The target is a VRR-NUC domain-containing protein from Pseudomonadota.

Its sequence: MRESTIEDYLVKRVKEMGGEIRKVRWIGRNGAPDRLVMLPEWSCWVELKAPGEKAKPHQIREHERIRKAGLSVAVIDSLEGVDELLGVV

Our starting antibody Fv, numbered sequentially along each chain: VH: EVQLVESGGGLVQPGGSLRLSCAASGFTSDSGWMHWVRQAPGKGLEWVASINARLGLTSYADSVKGRFTISADTSKNTAYLQMNSLRAEDTAVYYCARLQFVRDDDDDGYKYESYWGQGTLVTVSS VL: DIQMTQSPSSLSASVGDRVTITCRASQSIGNYVAWYQQKPGKAPKLLIYSGTTLASGVPSRFSGSRSGTDFTLTISSLQPEDFATYYCQQTISFPRVTFGQGTKVEIK

Here is the predicted structure of the unmutated complex.
């Protein structure tokens, strides 16, 4: 299963719930998570990976900085992880 | 049978600390969302905090942000609520709850899973 | 945050009455609403989820409906065991569960 399949599923599910989702890239900086998910009460940065793959070291450091700022970051490598983020287990 | 059992409630002075525990058993999966919901005497239900340990996500109500910390020990199927700088308005019965959608075994739809513990009383008083 | 504004805060009714409780969401949440019944000293019990779906083992006199951001719980013929407090809950943003203020249903 490819990362793009998981990403497409995340986009579909967020839109079905009436949320907003944006692909993200920092200008002049590396390590931005792939997507920002925005739901009526809650937002979450999402790093997408192919199954079994992990965030790279520079991504982990950026995720830690984002969490220190009080924001949520999830690393998701499966369709089940997408569902779980959105409240389905 | 699914069970959630809270413990750790008691009487504490303002400014004090308590740690609540929520032991889970009977679940077929150790993944999912766990919540703390409190109810002051004679009042309604108020969400406090949530955790998904697998995704590394926590969330807090504004009224407790900075004072309370939710955590989990997945090896023990236990969630915790560390409560610091307690105030009189934190006095409540504290429930832990497993609230989430799950796939319905009998069709392609979803069921809503709602399991609650019995509650543990926290009293913050001089 | 999504506010779930529940009304009335209390009502008095007799056995056999039709009872209607409403819950308004502060913004669009689709059908992502659950309803609970709570009796004194007990944890809440799920009645309805996804706006209209009856939870397992819940009597058919309970029903849920939606009109836009207004959600309704109806008890078609109130029974003695239905005197309790009822809560709505939004389920759209699961990391943040939000409840209405509650409606106490009392014997007249």

Every structure and outcome here is a computed prediction, untested by experiment.

## Mutant 1: All three heavy-chain loops

We begin with heavy-chain G32R/G56K/K111I, which neither helps nor hurts predicted binding. At position 32, a backbone hydrogen bond to the target's Glu84 gives way to a salt bridge, and the arginine also reaches target Val89. The new Lys56 only grazes the target, and Ile111 makes no lasting contact. Heavy-chain Leu57 and light-chain Gln27 lose some packing, perhaps offsetting the gains. The starting design remains our best so far, the incumbent.

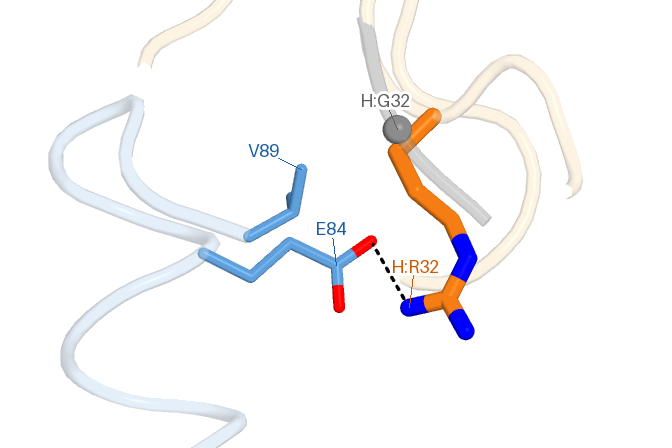
Heavy-chain G32R beside target Glu84 and Val89, with the old side chain gray, the new one orange and target residues blue. The close-ups each come from a single predicted structure, whose polar contacts are dashed; the text goes by what most predictions agree on, which may be fewer bonds.

## Mutant 2: CDR-H3 and CDR-L1

Heavy-chain F101Y/Y110L with light-chain I29N/G30S boosts predicted affinity, giving a new incumbent. In the heavy chain, Tyr101 keeps a backbone hydrogen bond to target Val89 but releases Gly87 and Val88, while Leu110 still rests against Val88. Neither light-chain mutation makes steady contact. The benefit may be indirect: heavy-chain Leu55 gains a backbone bond to target Val75, heavy-chain Arg103 meets Val88, and light-chain Gln27 hydrogen-bonds to target Glu41.

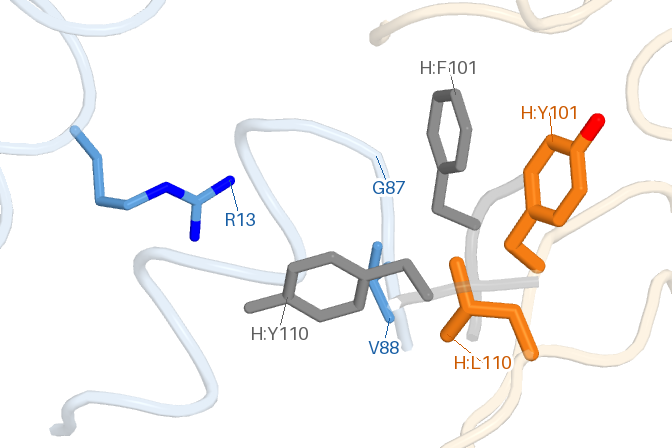
Heavy-chain F101Y/Y110L with target Arg13, Gly87 and Val88.

## Mutant 3: A leucine in each chain

For heavy-chain G32L with light-chain F94L, the predicted change in binding is a decrease. Position 32 loses its backbone bond to target Glu84, and position 94 leaves the aromatic ring of target Trp42 for Gly87. A salt bridge from heavy-chain Arg103 to target Asp83 also disappears. Either mutation could be responsible.

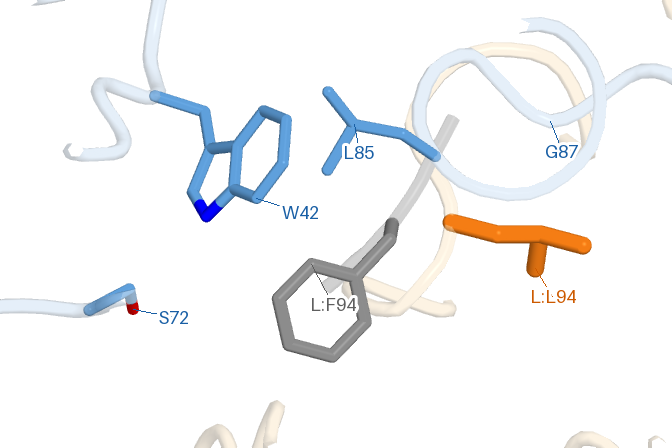
Light-chain F94L with target Trp42, Leu85 and Gly87.

## Mutant 4: Neighbours in CDR-H2

The modelled outcome of heavy-chain L55I/G56K is an improvement, and we carry both forward. Ile55 keeps leucine's backbone bond to target Val75 and its packing against Gly81 and Leu85, but trades Glu84 for Ala74 and Ile76. Its branching may suit this hydrophobic patch. Where glycine hardly made contact, Lys56 lies against Val75 and bonds through its backbone to target Arg67. G56K also appeared in our first, neutral mutant, so any benefit from it may depend on context.

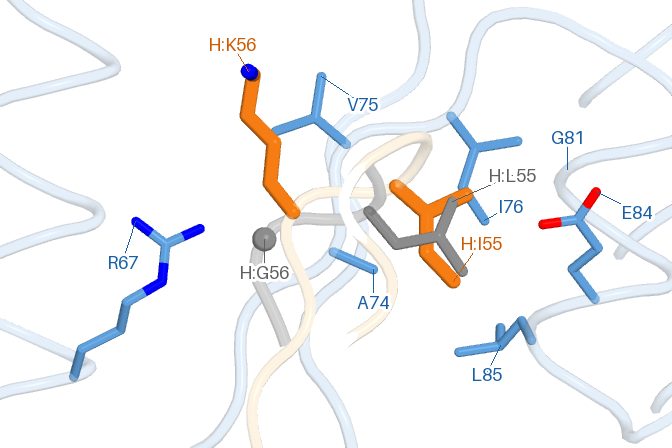
Heavy-chain L55I/G56K with target Arg67, Ala74, Val75, Ile76 and Leu85.

## Mutant 5: Charges and branches

With heavy-chain S31D/I55V/L57I/Y101R, the binder is predicted to rank far below the incumbent. Asp31 puts a negative charge near the target's acidic Glu84, and the shorter Val55 loses target Ala74, Ile76 and Leu85. Ile57 exchanges target Cys44 for Leu85, and Arg101 adds bonds to the target's backbone. Repulsion and thinner packing plausibly outweigh those additions.

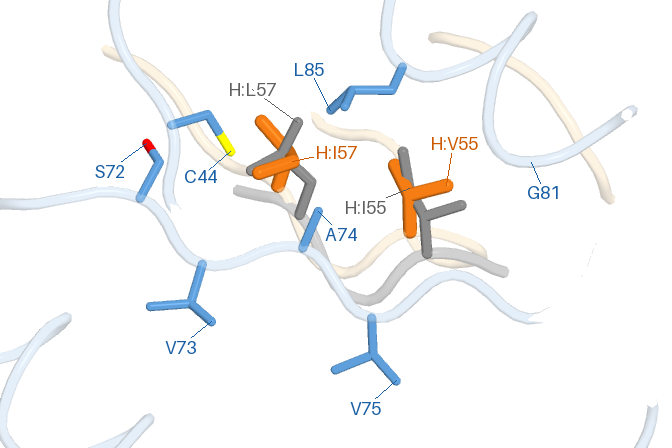
Heavy-chain I55V/L57I with target Cys44, Ala74, Val75 and Leu85.

## Mutant 6: CDR-H1 and a stretch of CDR-H3

The binder bearing heavy-chain S31E/Y101F/V102I/R103F is expected to engage less tightly than the incumbent. Arg103 paired with target Asp83 and leaned on Val88, whereas phenylalanine, having no charge to offer, merely brushes Asp83. Position 101 also loses its backbone bond to target Val89, and Glu31 and Ile102 find no steady partner.

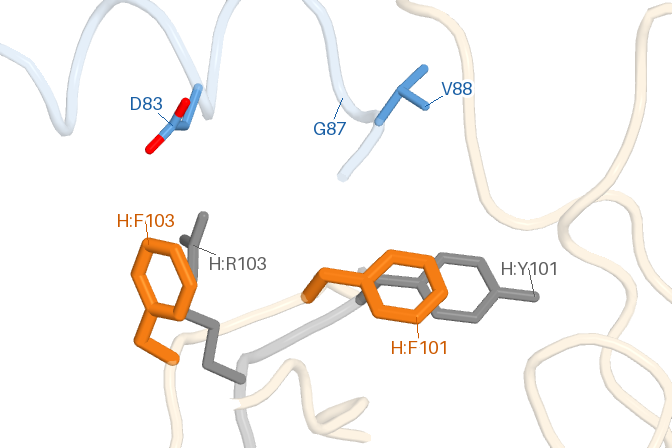
Heavy-chain Y101F/R103F with target Asp83, Gly87 and Val88.

## Mutant 7: Along CDR-H2

Next we evaluate heavy-chain I55L/L57Q/S59G, which badly hurts predicted binding. No reliable pose emerges, so we reason from the old contacts. Leu57 sat against target Trp42, Cys44, Ser72 and Ala74, a largely nonpolar surface that may suit glutamine poorly. Glycine at 59 might also loosen the loop.

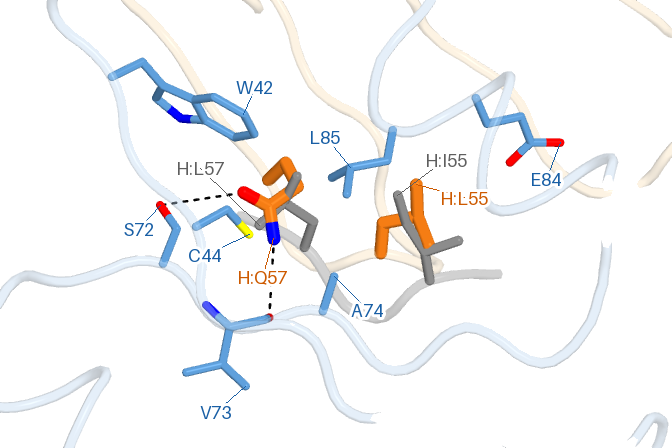
Heavy-chain I55L/L57Q with target Trp42, Cys44, Ala74 and Leu85.

## Mutant 8: Valine, serine and tyrosine

Heavy-chain L57V/V102S with light-chain F94Y leaves predicted affinity about the same, so the incumbent stays. Of leucine's target partners, Val57 retains only Ala74, while position 102 was peripheral anyway. Light-chain Tyr94 meets target Gly87 in place of Leu39, Trp42, Leu85 and Leu86. The contacts don't explain why shedding so much packing is tolerated.

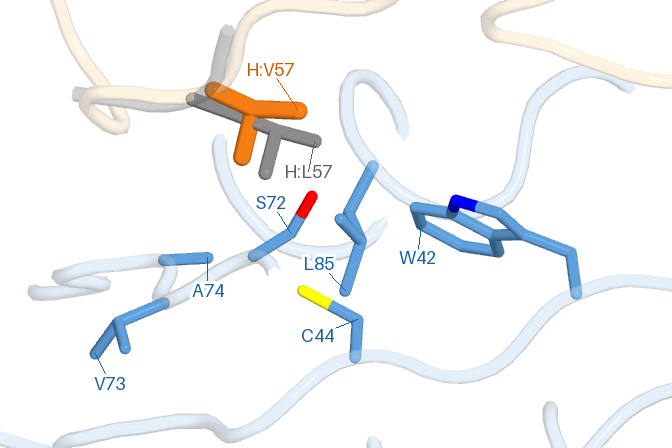
Heavy-chain L57V with target Trp42, Cys44, Ser72 and Ala74.

## Mutant 9: Back to CDR-H2

For heavy-chain R54N/I55L/L57A, the computed change in binding is essentially none, and we keep the incumbent. Asn54 replaces the salt bridge to target Glu84 with a hydrogen bond, Leu55 preserves the backbone bond to target Val75, and Ala57 only skims the surface. New packing of heavy-chain Trp33 against target Trp42 and Leu85 may compensate.

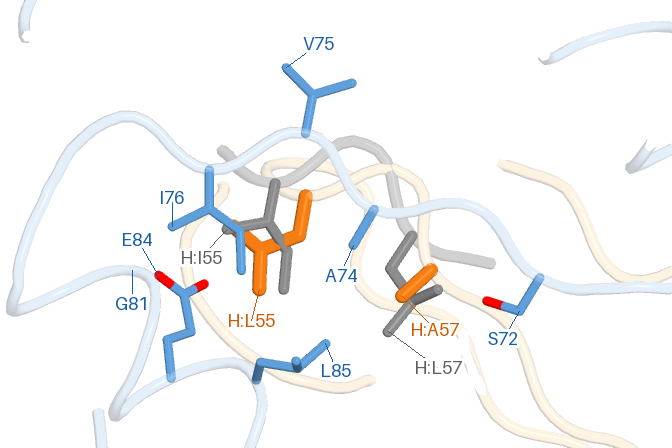
Heavy-chain I55L/L57A with target Ala74, Val75, Glu84 and Leu85.

## Mutant 10: Three separate loops

The predicted outcome of heavy-chain L57F/R103N with light-chain F94L is a large loss. The pose moves: bulky Phe57 holds only target Trp42, Asn103 gives up target Asp83 and Val88, and light-chain Leu94 slips from Trp42 toward target Gly87. Crowding at 57 and the missing salt bridge are both plausible causes.

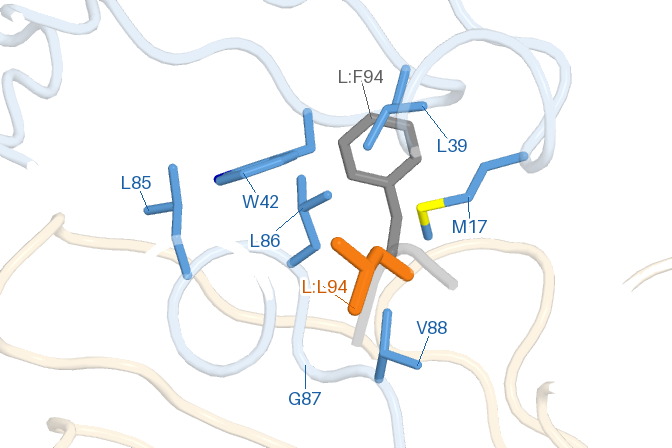
Light-chain F94L, with the old binder laid onto the new pose, near target Trp42, Leu86 and Gly87.

## Mutant 11: Two serines and an isoleucine

With heavy-chain D30S/L110S/K111I, the binder is predicted to rank above the incumbent, and replaces it. Ser110 touches target Val88 as leucine did, while positions 30 and 111 have no steady contact before or after. Heavy-chain Arg103 gains a hydrogen bond to target Tyr9, perhaps because serine leaves it room. Yet heavy-chain Gly32 and Lys56 lose their backbone bonds to the target, so the contacts explain this gain only partly.

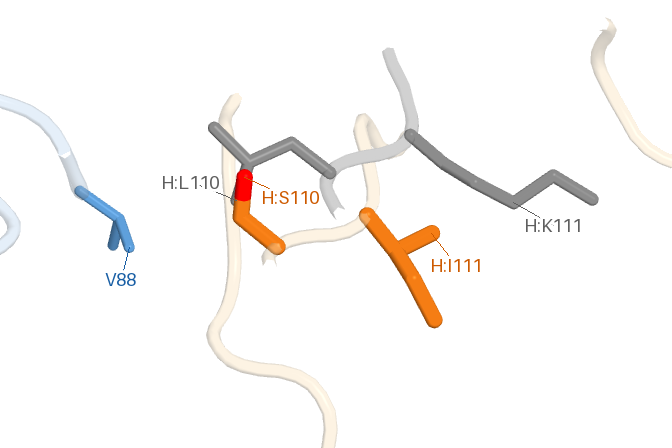
Heavy-chain L110S/K111I with target Val88.

## Mutant 12: Across both chains

The binder bearing heavy-chain G32N/R103F/S110D and light-chain F94L is expected to engage far less tightly than the incumbent. Its pose is too uncertain to read. Removing Arg103 and adding Asp110 makes CDR-H3 more negative, which could be unwelcome near the target's Asp83.

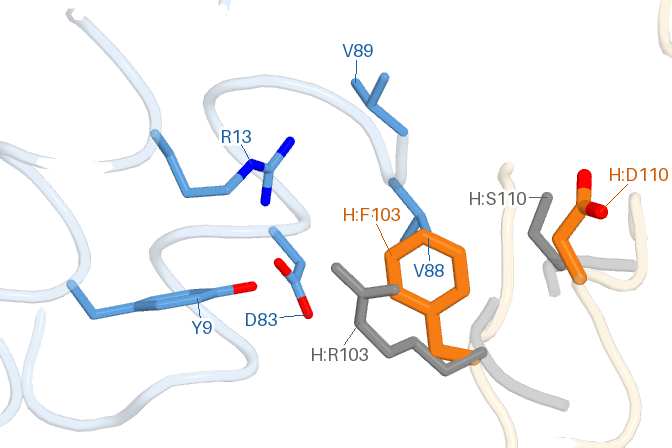
Heavy-chain R103F/S110D, laid onto the earlier design's pose, with target Tyr9, Arg13, Asp83 and Val88.

## Mutant 13: Heavy-chain positions 55 and 110

Now we evaluate heavy-chain I55V/S110D, which greatly hurts predicted binding. Val55 keeps the backbone bond to target Val75 but, one carbon smaller, no longer reaches Glu84 or Leu85. Asp110 loses the target's nonpolar Val88. Each mutation has now appeared in two large losses, though neither has been tested alone.

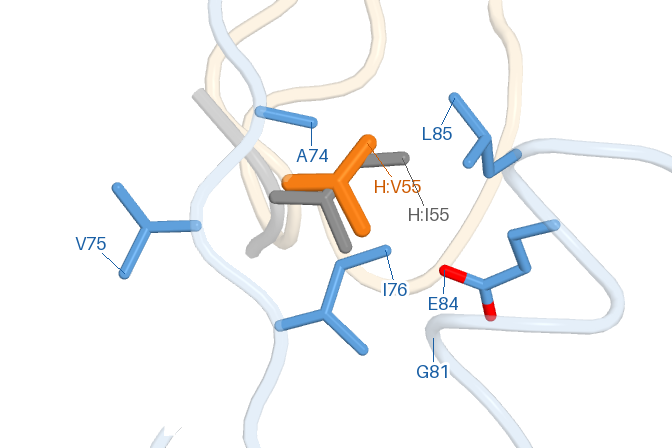
Heavy-chain I55V with target Val75, Ile76, Gly81, Glu84 and Leu85.

## Mutant 14: Phenylalanine and lysine

Heavy-chain R103F with light-chain Q27K severely compromises predicted affinity. Phe103 lies against target Asp83 but forfeits the salt bridge, the bond to Tyr9 and the contact with Val88. Light-chain Lys27 still touches target Glu41, but loses glutamine's hydrogen bond and forms no salt bridge despite its opposite charge. Simple contact seems a poor substitute for these polar interactions.

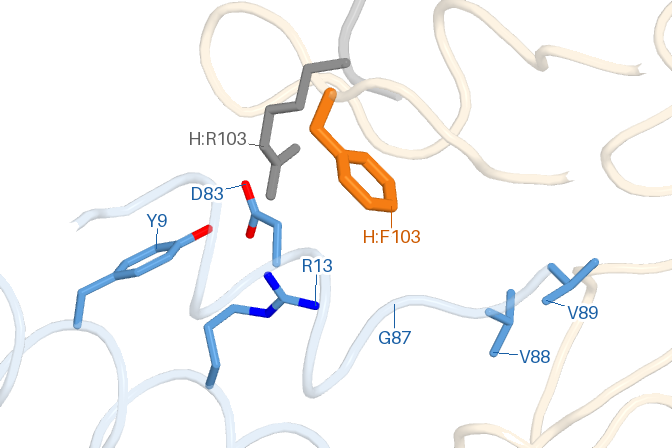
Heavy-chain R103F with target Tyr9, Arg13, Asp83 and Val88.

## Mutant 15: Two aromatic side chains

For heavy-chain V102F with light-chain Y32W, modelled binding decreases. Light-chain Trp32 settles against target Val89, which tyrosine only grazed, while heavy-chain Phe102 loses valine's faint touch on target Val88. These small contact changes don't account for the decline.

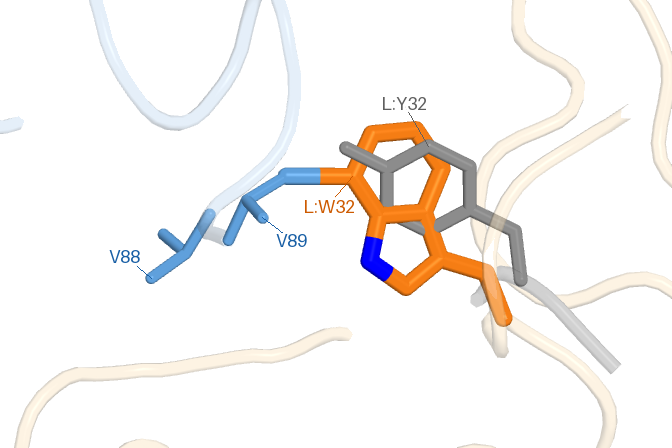
Light-chain Y32W with target Val88 and Val89.

## Mutant 16: Moving positive charges

The computed outcome of heavy-chain R54I/Y101K/R103I/S110R is a large loss, with a different pose. The isoleucines still touch the target but cannot form the salt bridges to its Glu84 and Asp83. Lys101 moves to target Met17 and Gly87, and Arg110 sits near the target's like-charged Arg13. Net charge is unchanged, which suggests that placement matters.

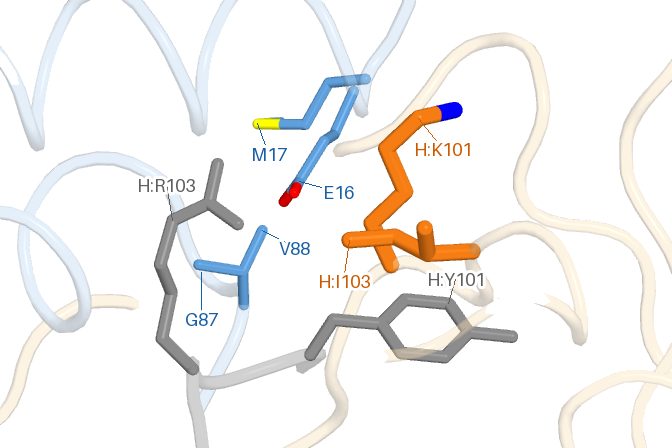
Heavy-chain Y101K/R103I, with the old binder laid onto the new pose, near target Met17, Gly87 and Val88.

## Mutant 17: Long polar side chains

With heavy-chain I55Q/K56R/Y101K, the predicted rank falls far below the incumbent's. In a shifted pose, Gln55 bonds to the backbone of target Val75 and touches Ala74, but abandons Ile76, Gly81, Glu84 and Leu85. Arg56 gains a salt bridge to target Glu64 yet approaches Arg67, and Lys101 nears target Arg13. Lost hydrophobic packing and repulsion may both contribute.

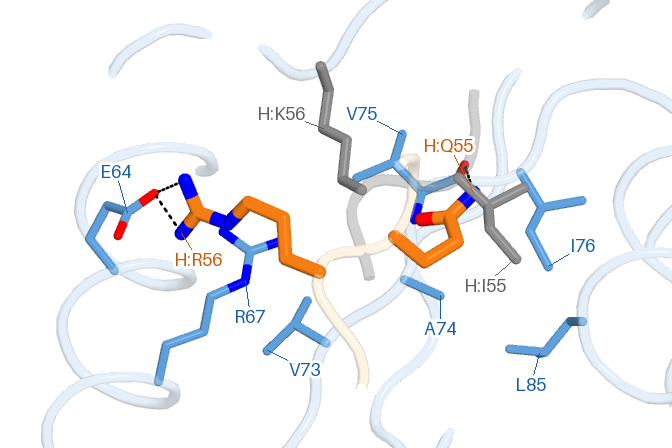
Heavy-chain I55Q/K56R with target Glu64, Arg67, Val75 and Ile76.

## Mutant 18: CDR-H1 and CDR-H2

The binder bearing heavy-chain S31N/G32Y/R54S/L57M is expected to engage much less tightly than the incumbent, and it has no dependable pose. Serine cannot reproduce the salt bridge from Arg54 to target Glu84, and tyrosine in place of glycine may crowd the same area. Methionine might also disturb the packing against target Cys44 and Ala74.

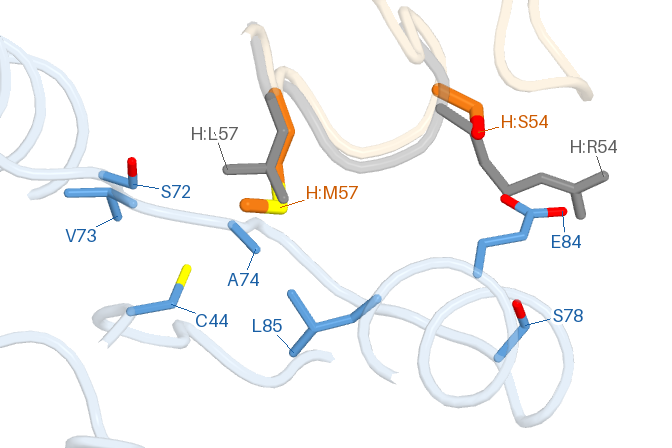
Heavy-chain R54S/L57M, laid onto the earlier design's pose, with target Cys44, Ala74, Glu84 and Leu85.

## What this target wants

Our best design is mutant 11, predicted to bind far better than the start. It carries heavy-chain D30S/L55I/G56K/F101Y/Y110S/K111I and light-chain I29N/G30S.

Its sequence: VH: EVQLVESGGGLVQPGGSLRLSCAASGFTSSSGWMHWVRQAPGKGLEWVASINARIKLTSYADSVKGRFTISADTSKNTAYLQMNSLRAEDTAVYYCARLQYVRDDDDDGSIYESYWGQGTLVTVSS VL: DIQMTQSPSSLSASVGDRVTITCRASQSNSNYVAWYQQKPGKAPKLLIYSGTTLASGVPSRFSGSRSGTDFTLTISSLQPEDFATYYCQQTISFPRVTFGQGTKVEIK

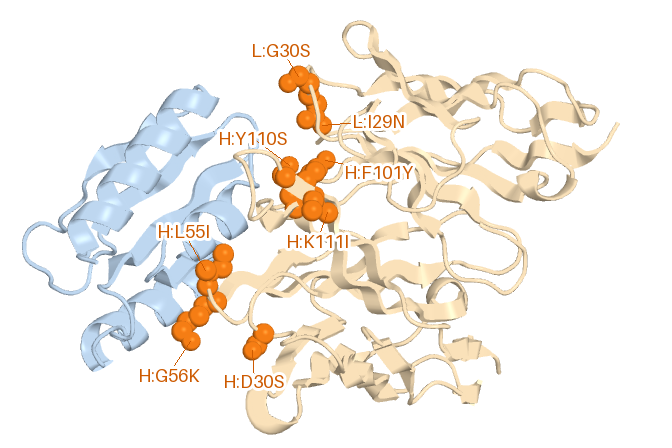
The final complex, with the target pale blue, the binder pale orange and side chains that differ from the start as orange spheres.

Because mutations always came in groups, our lessons are inferences. In the heavy chain, the predictions favor isoleucine, or possibly leucine, at 55, covering the target's hydrophobic patch around Leu85 while its backbone pairs with Val75. They favor arginine at 103, facing target Asp83, Tyr9 and Val88; every mutant replacing it fares worse. Heavy-chain Trp33, Asn52 and Arg54 supply polar partners for target Glu84, with asparagine tolerated at 54. Heavy-chain Lys56 rests on target Val75, and heavy-chain Tyr101 and Ser110 on target Val88. Heavy-chain position 57 takes leucine or a smaller nonpolar residue.

In the light chain, the favored design uses Gln27 to hydrogen-bond to target Glu41, and Phe94 and Pro95 to cover target Trp42. Tyrosine is tolerated at 94, whereas leucine appears only in losses.

Finally, the predictions favor a heavy chain that avoids valine or glutamine at 55, acidic residues at 31, positive charge at 101, either charge at 110, and isoleucine, glutamine, methionine or phenylalanine at 57.